Q: What is the target, and what does the binder look like?

A: The target is an MBL fold metallo-hydrolase from Streptomyces, possibly just one domain of it. The design is a 92-residue minibinder. All structures and outcomes here come from computational prediction, and none from experiment.

Q: Here is the target sequence: REVEDGDILDFGGGAVVIAVPGHTEGSIALHLPEPAVLFTGDAVANVGRTMLGVFNTDRARAIESLHRLAKLEVETAVFGHGDPIGRGATAALQAAAAATM

And here is the starting binder: NEEEEEEEERIKILKVLIEFSSGAIKLIKAGIFEKIEKLFKAFIDLLKLVSPELAEKIEKGYKKAMKAGNKKSLINLLREIKKFAEEKLREQ

Modelled complex:
Amino acid sequence: REVEDGDILDFGGGAVVIAVPGHTEGSIALHLPEPAVLFTGDAVANVGRTMLGVFNTDRARAIESLHRLAKLEVETAVFGHGDPIGRGATAALQAAAAATM
Amino acid sequence: NEEEEEEEERIKILKVLIEFSSGAIKLIKAGIFEKIEKLFKAFIDLLKLVSPELAEKIEKGYKKAMKAGNKKSLINLLREIKKFAEEKLREQ
């Protein structure tokens, strides 16, 4: 019923919708593999440093969602809160995921 | 049923359009332009799934804005997409 392994929905055109529950049950991220861009929504914030998003309804699930996003190869990330990262987004996401361990 | 399933998919696309347009506006305002063409292509492809007519208008406006180097016009196109999606969600 709920998405545990990060369902990937492809609308064509190279855009992939990724379920990232935890902030809300229906939270999504959007990955565009060709330009290597990720829109994280509120699953991840970048306010001084990249970190787990805040105000989560289910923190354990939010952490799982962050770890799935950290596996993506992305150059650019845009967050629901905080400044975008123009380059090096994967490294920032990986550091954020490591901080939850 | 199939009709309800199609409506749920349309709602998901509208929500994606809102998140996408908000994020793209942030990129443009932050001066991160190197990927704008591919981002707008993806926007237009997604928009075609819910409004082919608006997608055509946005595509024409995008081409004009890129020829002019007009950052403000690009942001306005994204706001138009966002408003469309928000209005359609309220009708649900």

Where do they meet?

A: The site is a largely hydrophobic face of strands and loops, including target F11, L30, L32, V37, F39, V78 and P84, with acidic E34 and E75 alongside. The binder covers it with its first two helices. Each candidate is compared with the parent sequence, the best design so far.

Q: Take E9D with K35A. Binder E9, in helix 1, has no steady contact. K35, in helix 2, packs against target P35, V37 and T76, hydrogen-bonds to T76 and the P35 backbone, and forms a salt bridge with E75. What happens?

A: Predicted binding is sharply reduced, and no reliable pose emerges. Alanine can make none of lysine's polar bonds, which is the likelier cause, though the pairing leaves that open.

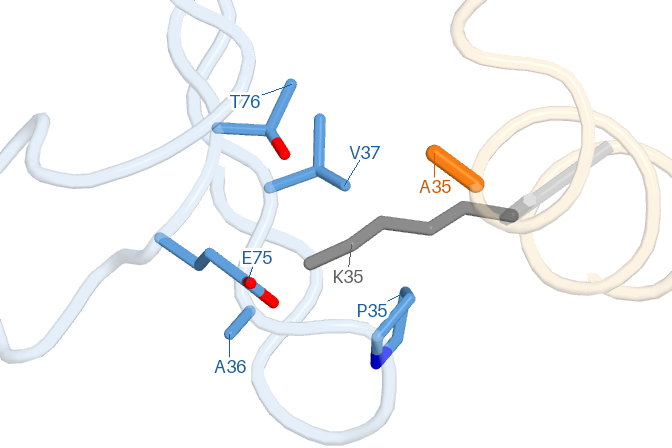
Binder K35A, overlaid on the parent's pose near target P35, E75 and T76, with the old side chain gray, the new orange and target residues blue. Dashes in these pictures mark polar contacts in a single prediction; the description keeps to bonds found in a majority of the models.

Q: What about L27A with E34Q? Binder L27, in helix 1, rests on target V78 and P84, while binder E34, in helix 2, grazes target G86.

A: The pair is predicted to impair binding severely. The binder's placement becomes uncertain. Shortening the leucine probably leaves a hydrophobic patch uncovered, but E34Q may contribute.

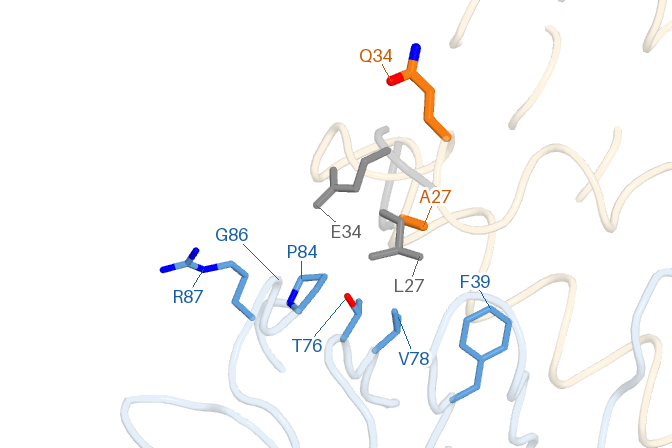
Binder L27A and E34Q with target V78, P84 and G86.

Q: And E19Y with L49W? Binder E19, in helix 1, brushes target G41, and L49, in helix 2, lies against target F11.

A: Predicted binding is greatly reduced. Yet Y19 reaches target I28 and L30, W49 stays on F11, and binder D45 picks up target G12. These contacts don't explain the loss; one or both rings may be too bulky.

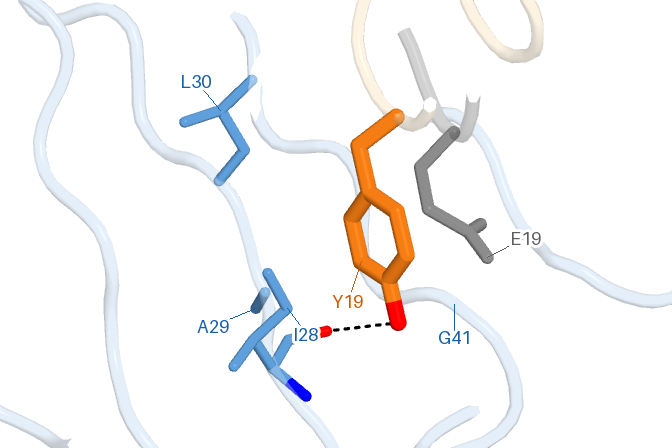
Binder E19Y beside target I28, A29, L30 and G41.

Q: Next come K26E and K35I. Binder K26, in helix 1, packs on target V78 and hydrogen-bonds to the F79 and G80 backbone. K35 holds its bonds around target E75.

A: This candidate is predicted to impair binding heavily, and it has no dependable pose. Neither glutamate nor isoleucine can replace lysine as a hydrogen-bond donor, so either substitution could be responsible.

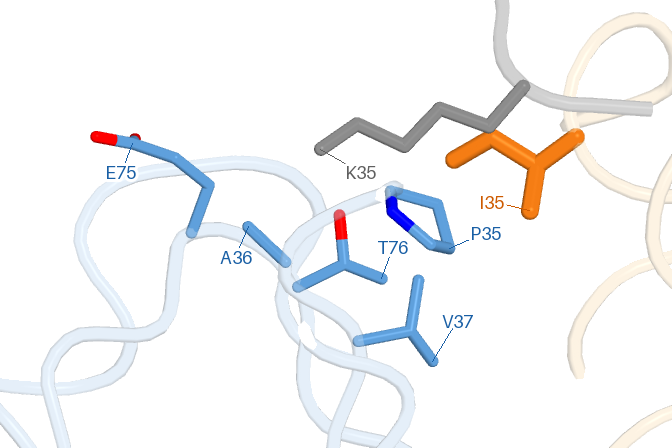
Binder K35I near target P35, V37, E75 and T76.

Q: Suppose L27K and L49Q replace the binder leucines that touch target V78 and P84, and target F11, respectively.

A: Predicted binding is much reduced, with no trustworthy placement. Both put polar groups against nonpolar surface, where shedding water is probably costly, but their shares can't be separated.

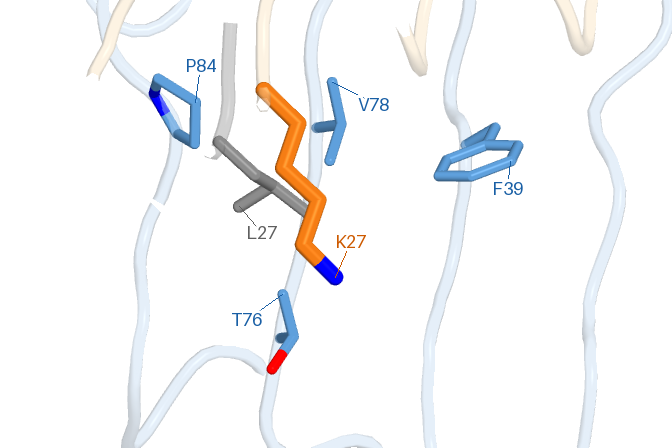
Binder L27K with target F39, T76, V78 and P84.

Q: What does L27Q do alone, at that same contact with target V78 and P84?

A: It is predicted to impair binding markedly. The binder adopts a different pose, in which Q27 has no steady partner. Glutamine is close to leucine in size, so the patch appears to need leucine's nonpolar character.

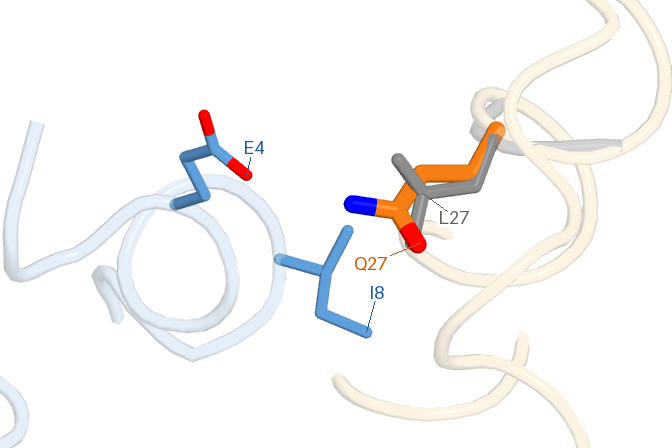
Binder L27Q near target E4 and I8, with the old binder overlaid on the new pose.

Q: And K35M alone, replacing the binder lysine bonded to target P35, E75 and T76?

A: Again predicted binding is greatly reduced, and the pose is unresolved. Methionine is long and flexible like lysine but lacks its charged amine, suggesting that packing alone is insufficient here.

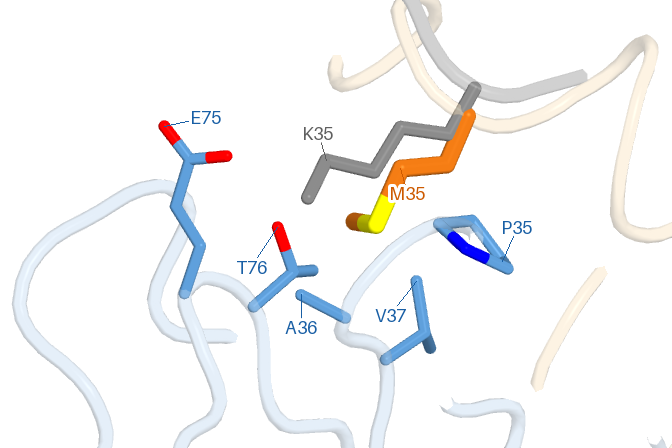
Binder K35M, overlaid on the parent's pose near target P35, E75 and T76.

Q: How about A24S? Binder A24, in helix 1, only skims target F39.

A: Predicted binding is essentially unchanged. Serine skims F39 too, so this marginal contact seems to tolerate a small hydroxyl. The starting design remains the parent sequence.

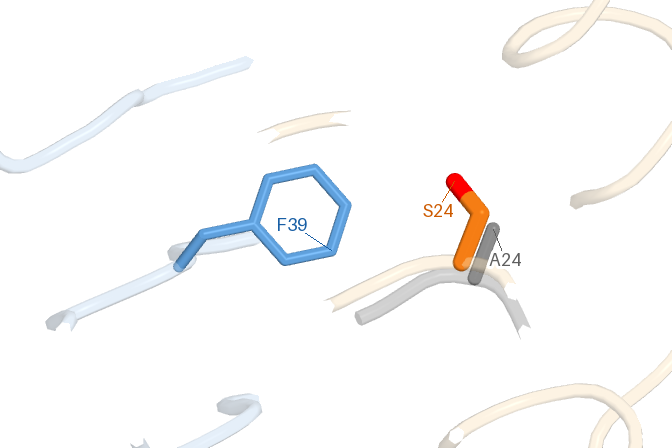
Binder A24S beside target F39.

Q: Now K15R with A42I. Binder K15, in helix 1, has no steady partner, and A42, in helix 2, hardly reaches target L32.

A: Together they are predicted to improve binding. R15 hydrogen-bonds to the target's G26 backbone and lies along I28, while I42 packs against L32. Arginine's reach and isoleucine's added nonpolar bulk could each help, and neither can be credited alone. Both enter the parent sequence.

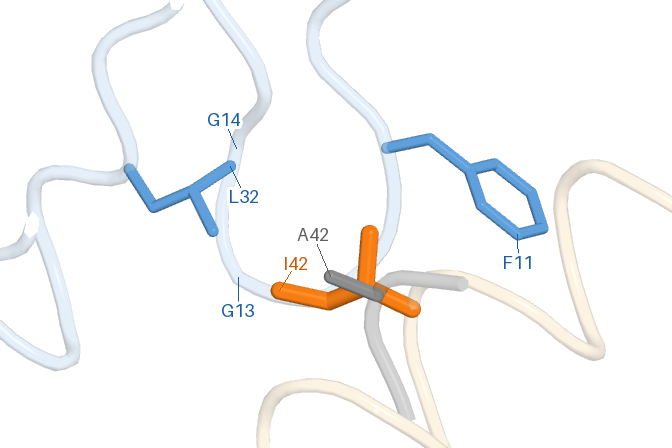
Binder A42I with target F11, G13, G14 and L32.

Q: What of E19L? In this parent, binder E19 hydrogen-bonds to the backbone of target G41.

A: Predicted binding is improved, and L19 is carried forward. It gives up the hydrogen bond and packs on target I28, A29 and F39. These nonpolar surroundings probably suit leucine better than a carboxylate. The earlier tyrosine may have been too large, although L49W clouds that comparison.

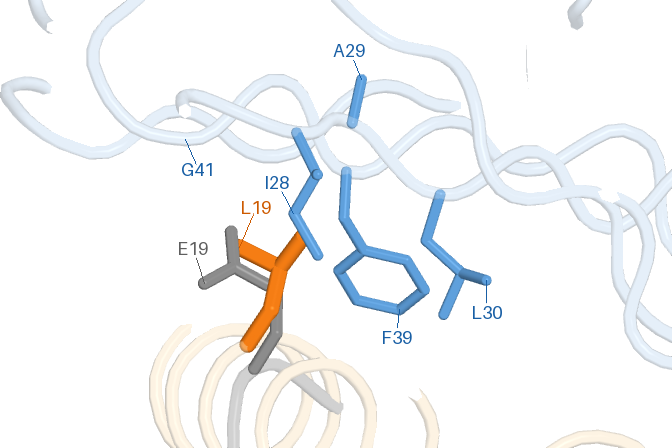
Binder E19L with target I28, A29, F39 and G41.

Q: Consider G23F with K35S. Binder G23, in helix 1, lightly touches target F39 and V78, and K35 still bonds to target P35, E75 and T76.

A: The combination is predicted to impair binding badly, leaving no credible pose. A ring may not fit where glycine sits so near the target, and serine is short and uncharged. Either might account for the loss.

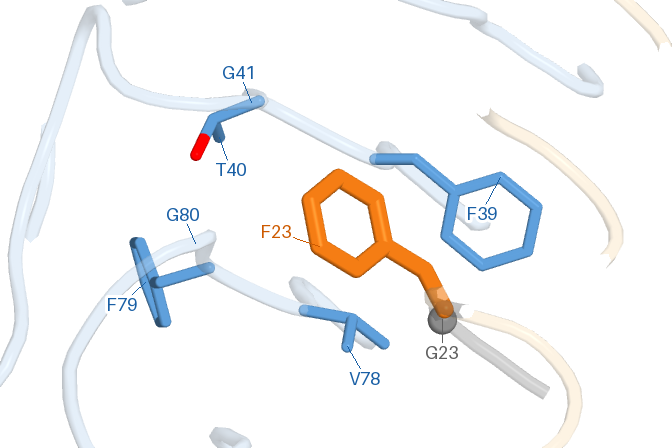
Binder G23F among target F39, G41, V78 and G80.

Q: And L19E with L27Y? Binder L19 covers target I28, A29 and F39, and L27 covers V78 and P84.

A: Predicted binding is steeply reduced, and the binder finds no settled position. Restoring glutamate undoes a favorable substitution, but earlier designs held a pose with E19, so the larger, more polar tyrosine probably adds trouble.

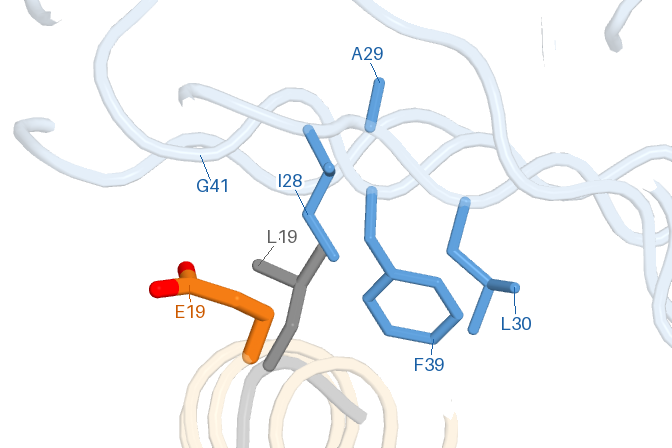
Binder L19E, overlaid on the parent's pose near target I28, A29 and F39.

Q: What if K35W puts a large ring in place of the lysine bonded to target P35, E75 and T76?

A: That is predicted to impair binding. W35 packs on target P35 and V37 without the polar bonds. Elsewhere, binder L27 and L39 gain target F39 and binder R15 packs on target G26, while binder I32 loses target P84 and I42 loses P35. The broad ring may partly compensate for the missing amine.

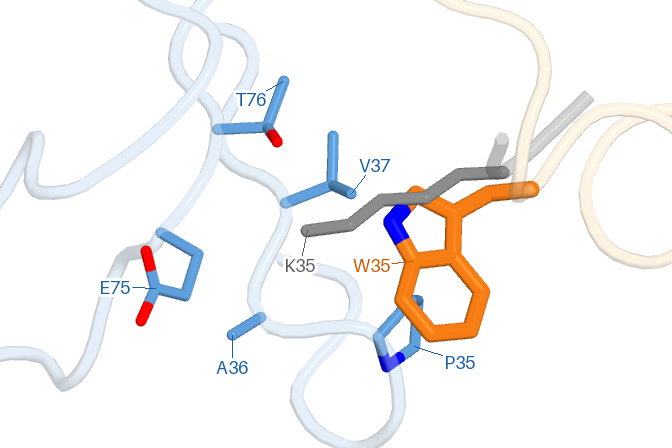
Binder K35W with target P35, V37, E75 and T76.

Q: And K35I by itself, at that same junction of target P35, E75 and T76?

A: Here predicted binding is strongly reduced. I35 keeps only its packing on T76. A short, branched side chain apparently replaces neither lysine's reach nor its polar bonds.

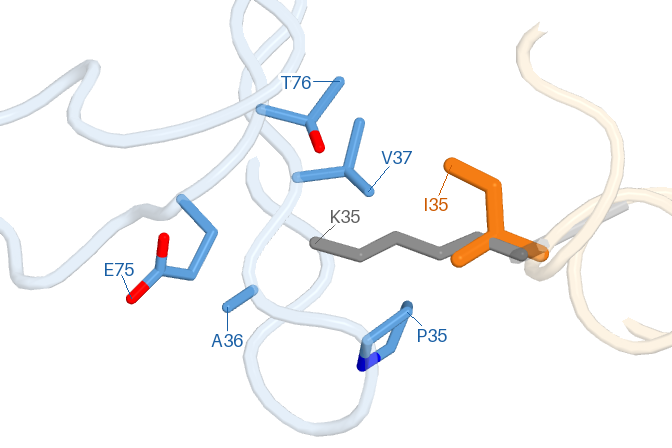
Binder K35I beside target P35, E75 and T76.

Q: E8R reverses a charge in binder helix 1, at a residue with no steady target contact. What follows?

A: Predicted binding stays about the same. R8 finds no partner either, which probably explains the indifference. The parent sequence keeps E8.

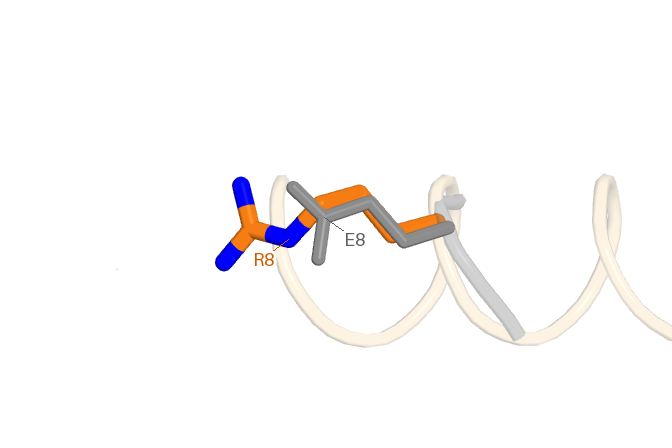
Binder E8R, with no target residue close enough to draw.

Q: Take L19R with L39F. Binder L19 sits on target I28, A29 and F39, and binder L39, in helix 2, touches target V37.

A: A large reduction in binding is predicted, with no convincing pose. Arginine brings charge to a nonpolar patch, and phenylalanine may crowd the surface near V37. The cause could be either or both.

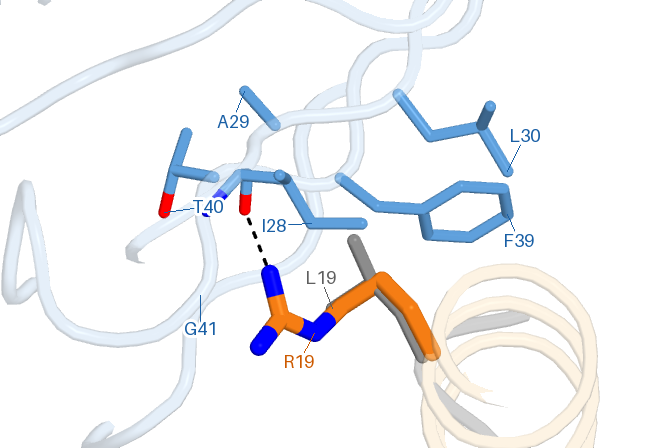
Binder L19R with target I28, A29, L30 and F39.

Q: How do K26I and K35R fare? Binder K26 contacts target V78 and the F79 and G80 backbone, and K35 contacts P35, E75 and T76.

A: They are predicted to impair binding. I26 packs on target V78 and P84 but makes no backbone bonds. R35 keeps its packing and hydrogen bond with P35, but loses E75 and T76. Binder L27 gains target T76, and L39 gains P35. The added packing seemingly cannot repay the lost polar bonds, though which position matters more is unclear.

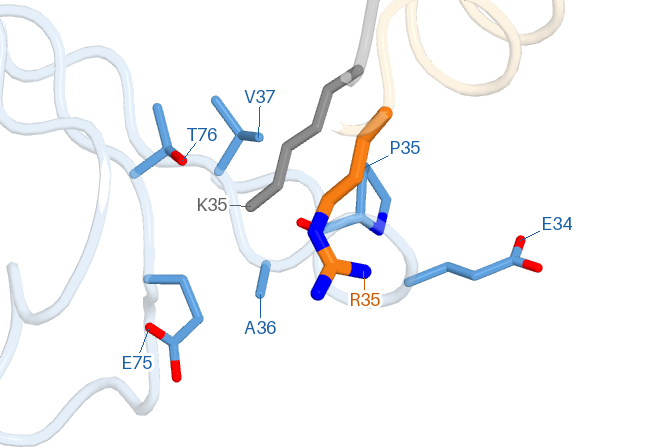
Binder K35R near target E34, P35, E75 and T76.

Q: What about A30F, where the helix 1 alanine touches target P84?

A: Predicted binding is effectively unchanged, so A30 stays. F30 contacts target D83 and P84, and binder L39 gains target P35, but binder I32 loses P84. The ring may simply trade one contact for another.

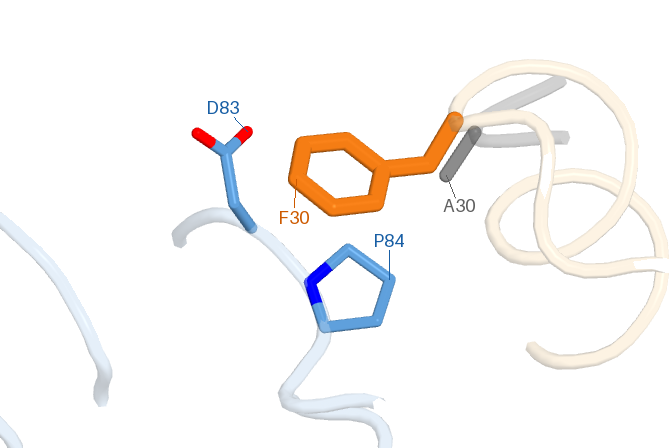
Binder A30F with target D83 and P84.

Q: Now K12L with F20M, both in helix 1. Binder K12 forms a salt bridge with target D7 and packs on L9, while F20 lies on target L30, L32 and F39.

A: This pair is predicted to improve binding, and both substitutions are kept. L12 exchanges the salt bridge for packing on target L9 and V17, and M20 retains L30 and F39. Binder L39 gains target F39, while L19 loses I28 and K35 loses T76. Leucine may suit the nonpolar strands, and flexible methionine may let the helices settle, but neither effect is isolated.

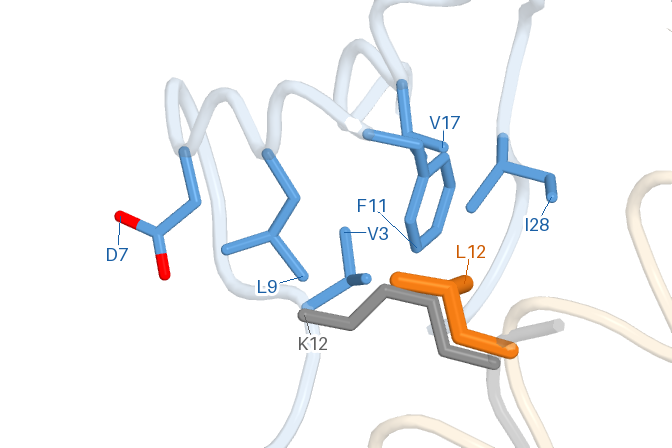
Binder K12L with target D7, L9, F11 and V17.

Q: Which design is best overall?

A: That last candidate, which carries K12L, K15R, E19L, F20M and A42I. Its predicted binding is greatly improved over the start, and its interface is modelled with confidence.

Its sequence is: NEEEEEEEERILILRVLILMSSGAIKLIKAGIFEKIEKLFKIFIDLLKLVSPELAEKIEKGYKKAMKAGNKKSLINLLREIKKFAEEKLREQ

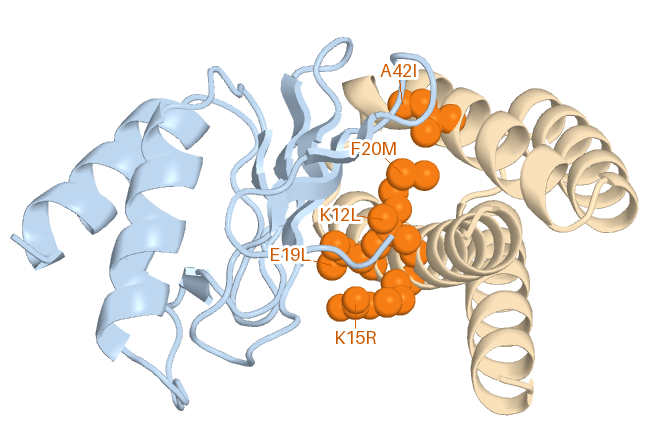
The final complex, with the target pale blue, the binder pale orange and side chains that differ from the start as orange spheres.

Q: So what does this target want from a binder?

A: The predictions favor a hydrophobic face of mostly aliphatic side chains. Binder L19 on target A29 and F39, and L27 on V78 and P84, have the clearest support. Binder L12 and M20 extend that face, as does I42 on target L32, though each arrived in a pair. Binder I13 and L46 cover target F11 and V16 covers L30, but none is varied.

Around this face, the predictions favor well-placed positive side chains. Chief among them is binder K35, bonded to target E75 and the P35 backbone; every candidate replacing it fares worse. Binder K26 and R15 also bond to target backbone, although their separate contributions are unknown.

They disfavor removing the lysine at binder position 35 or making position 27 polar. Charge at 19 and added rings at 19, 23, 27, 39 or 49 also call for caution, mostly on the evidence of paired substitutions. The changes at binder positions 8, 24 and 30 are tolerated but bring no predicted gain.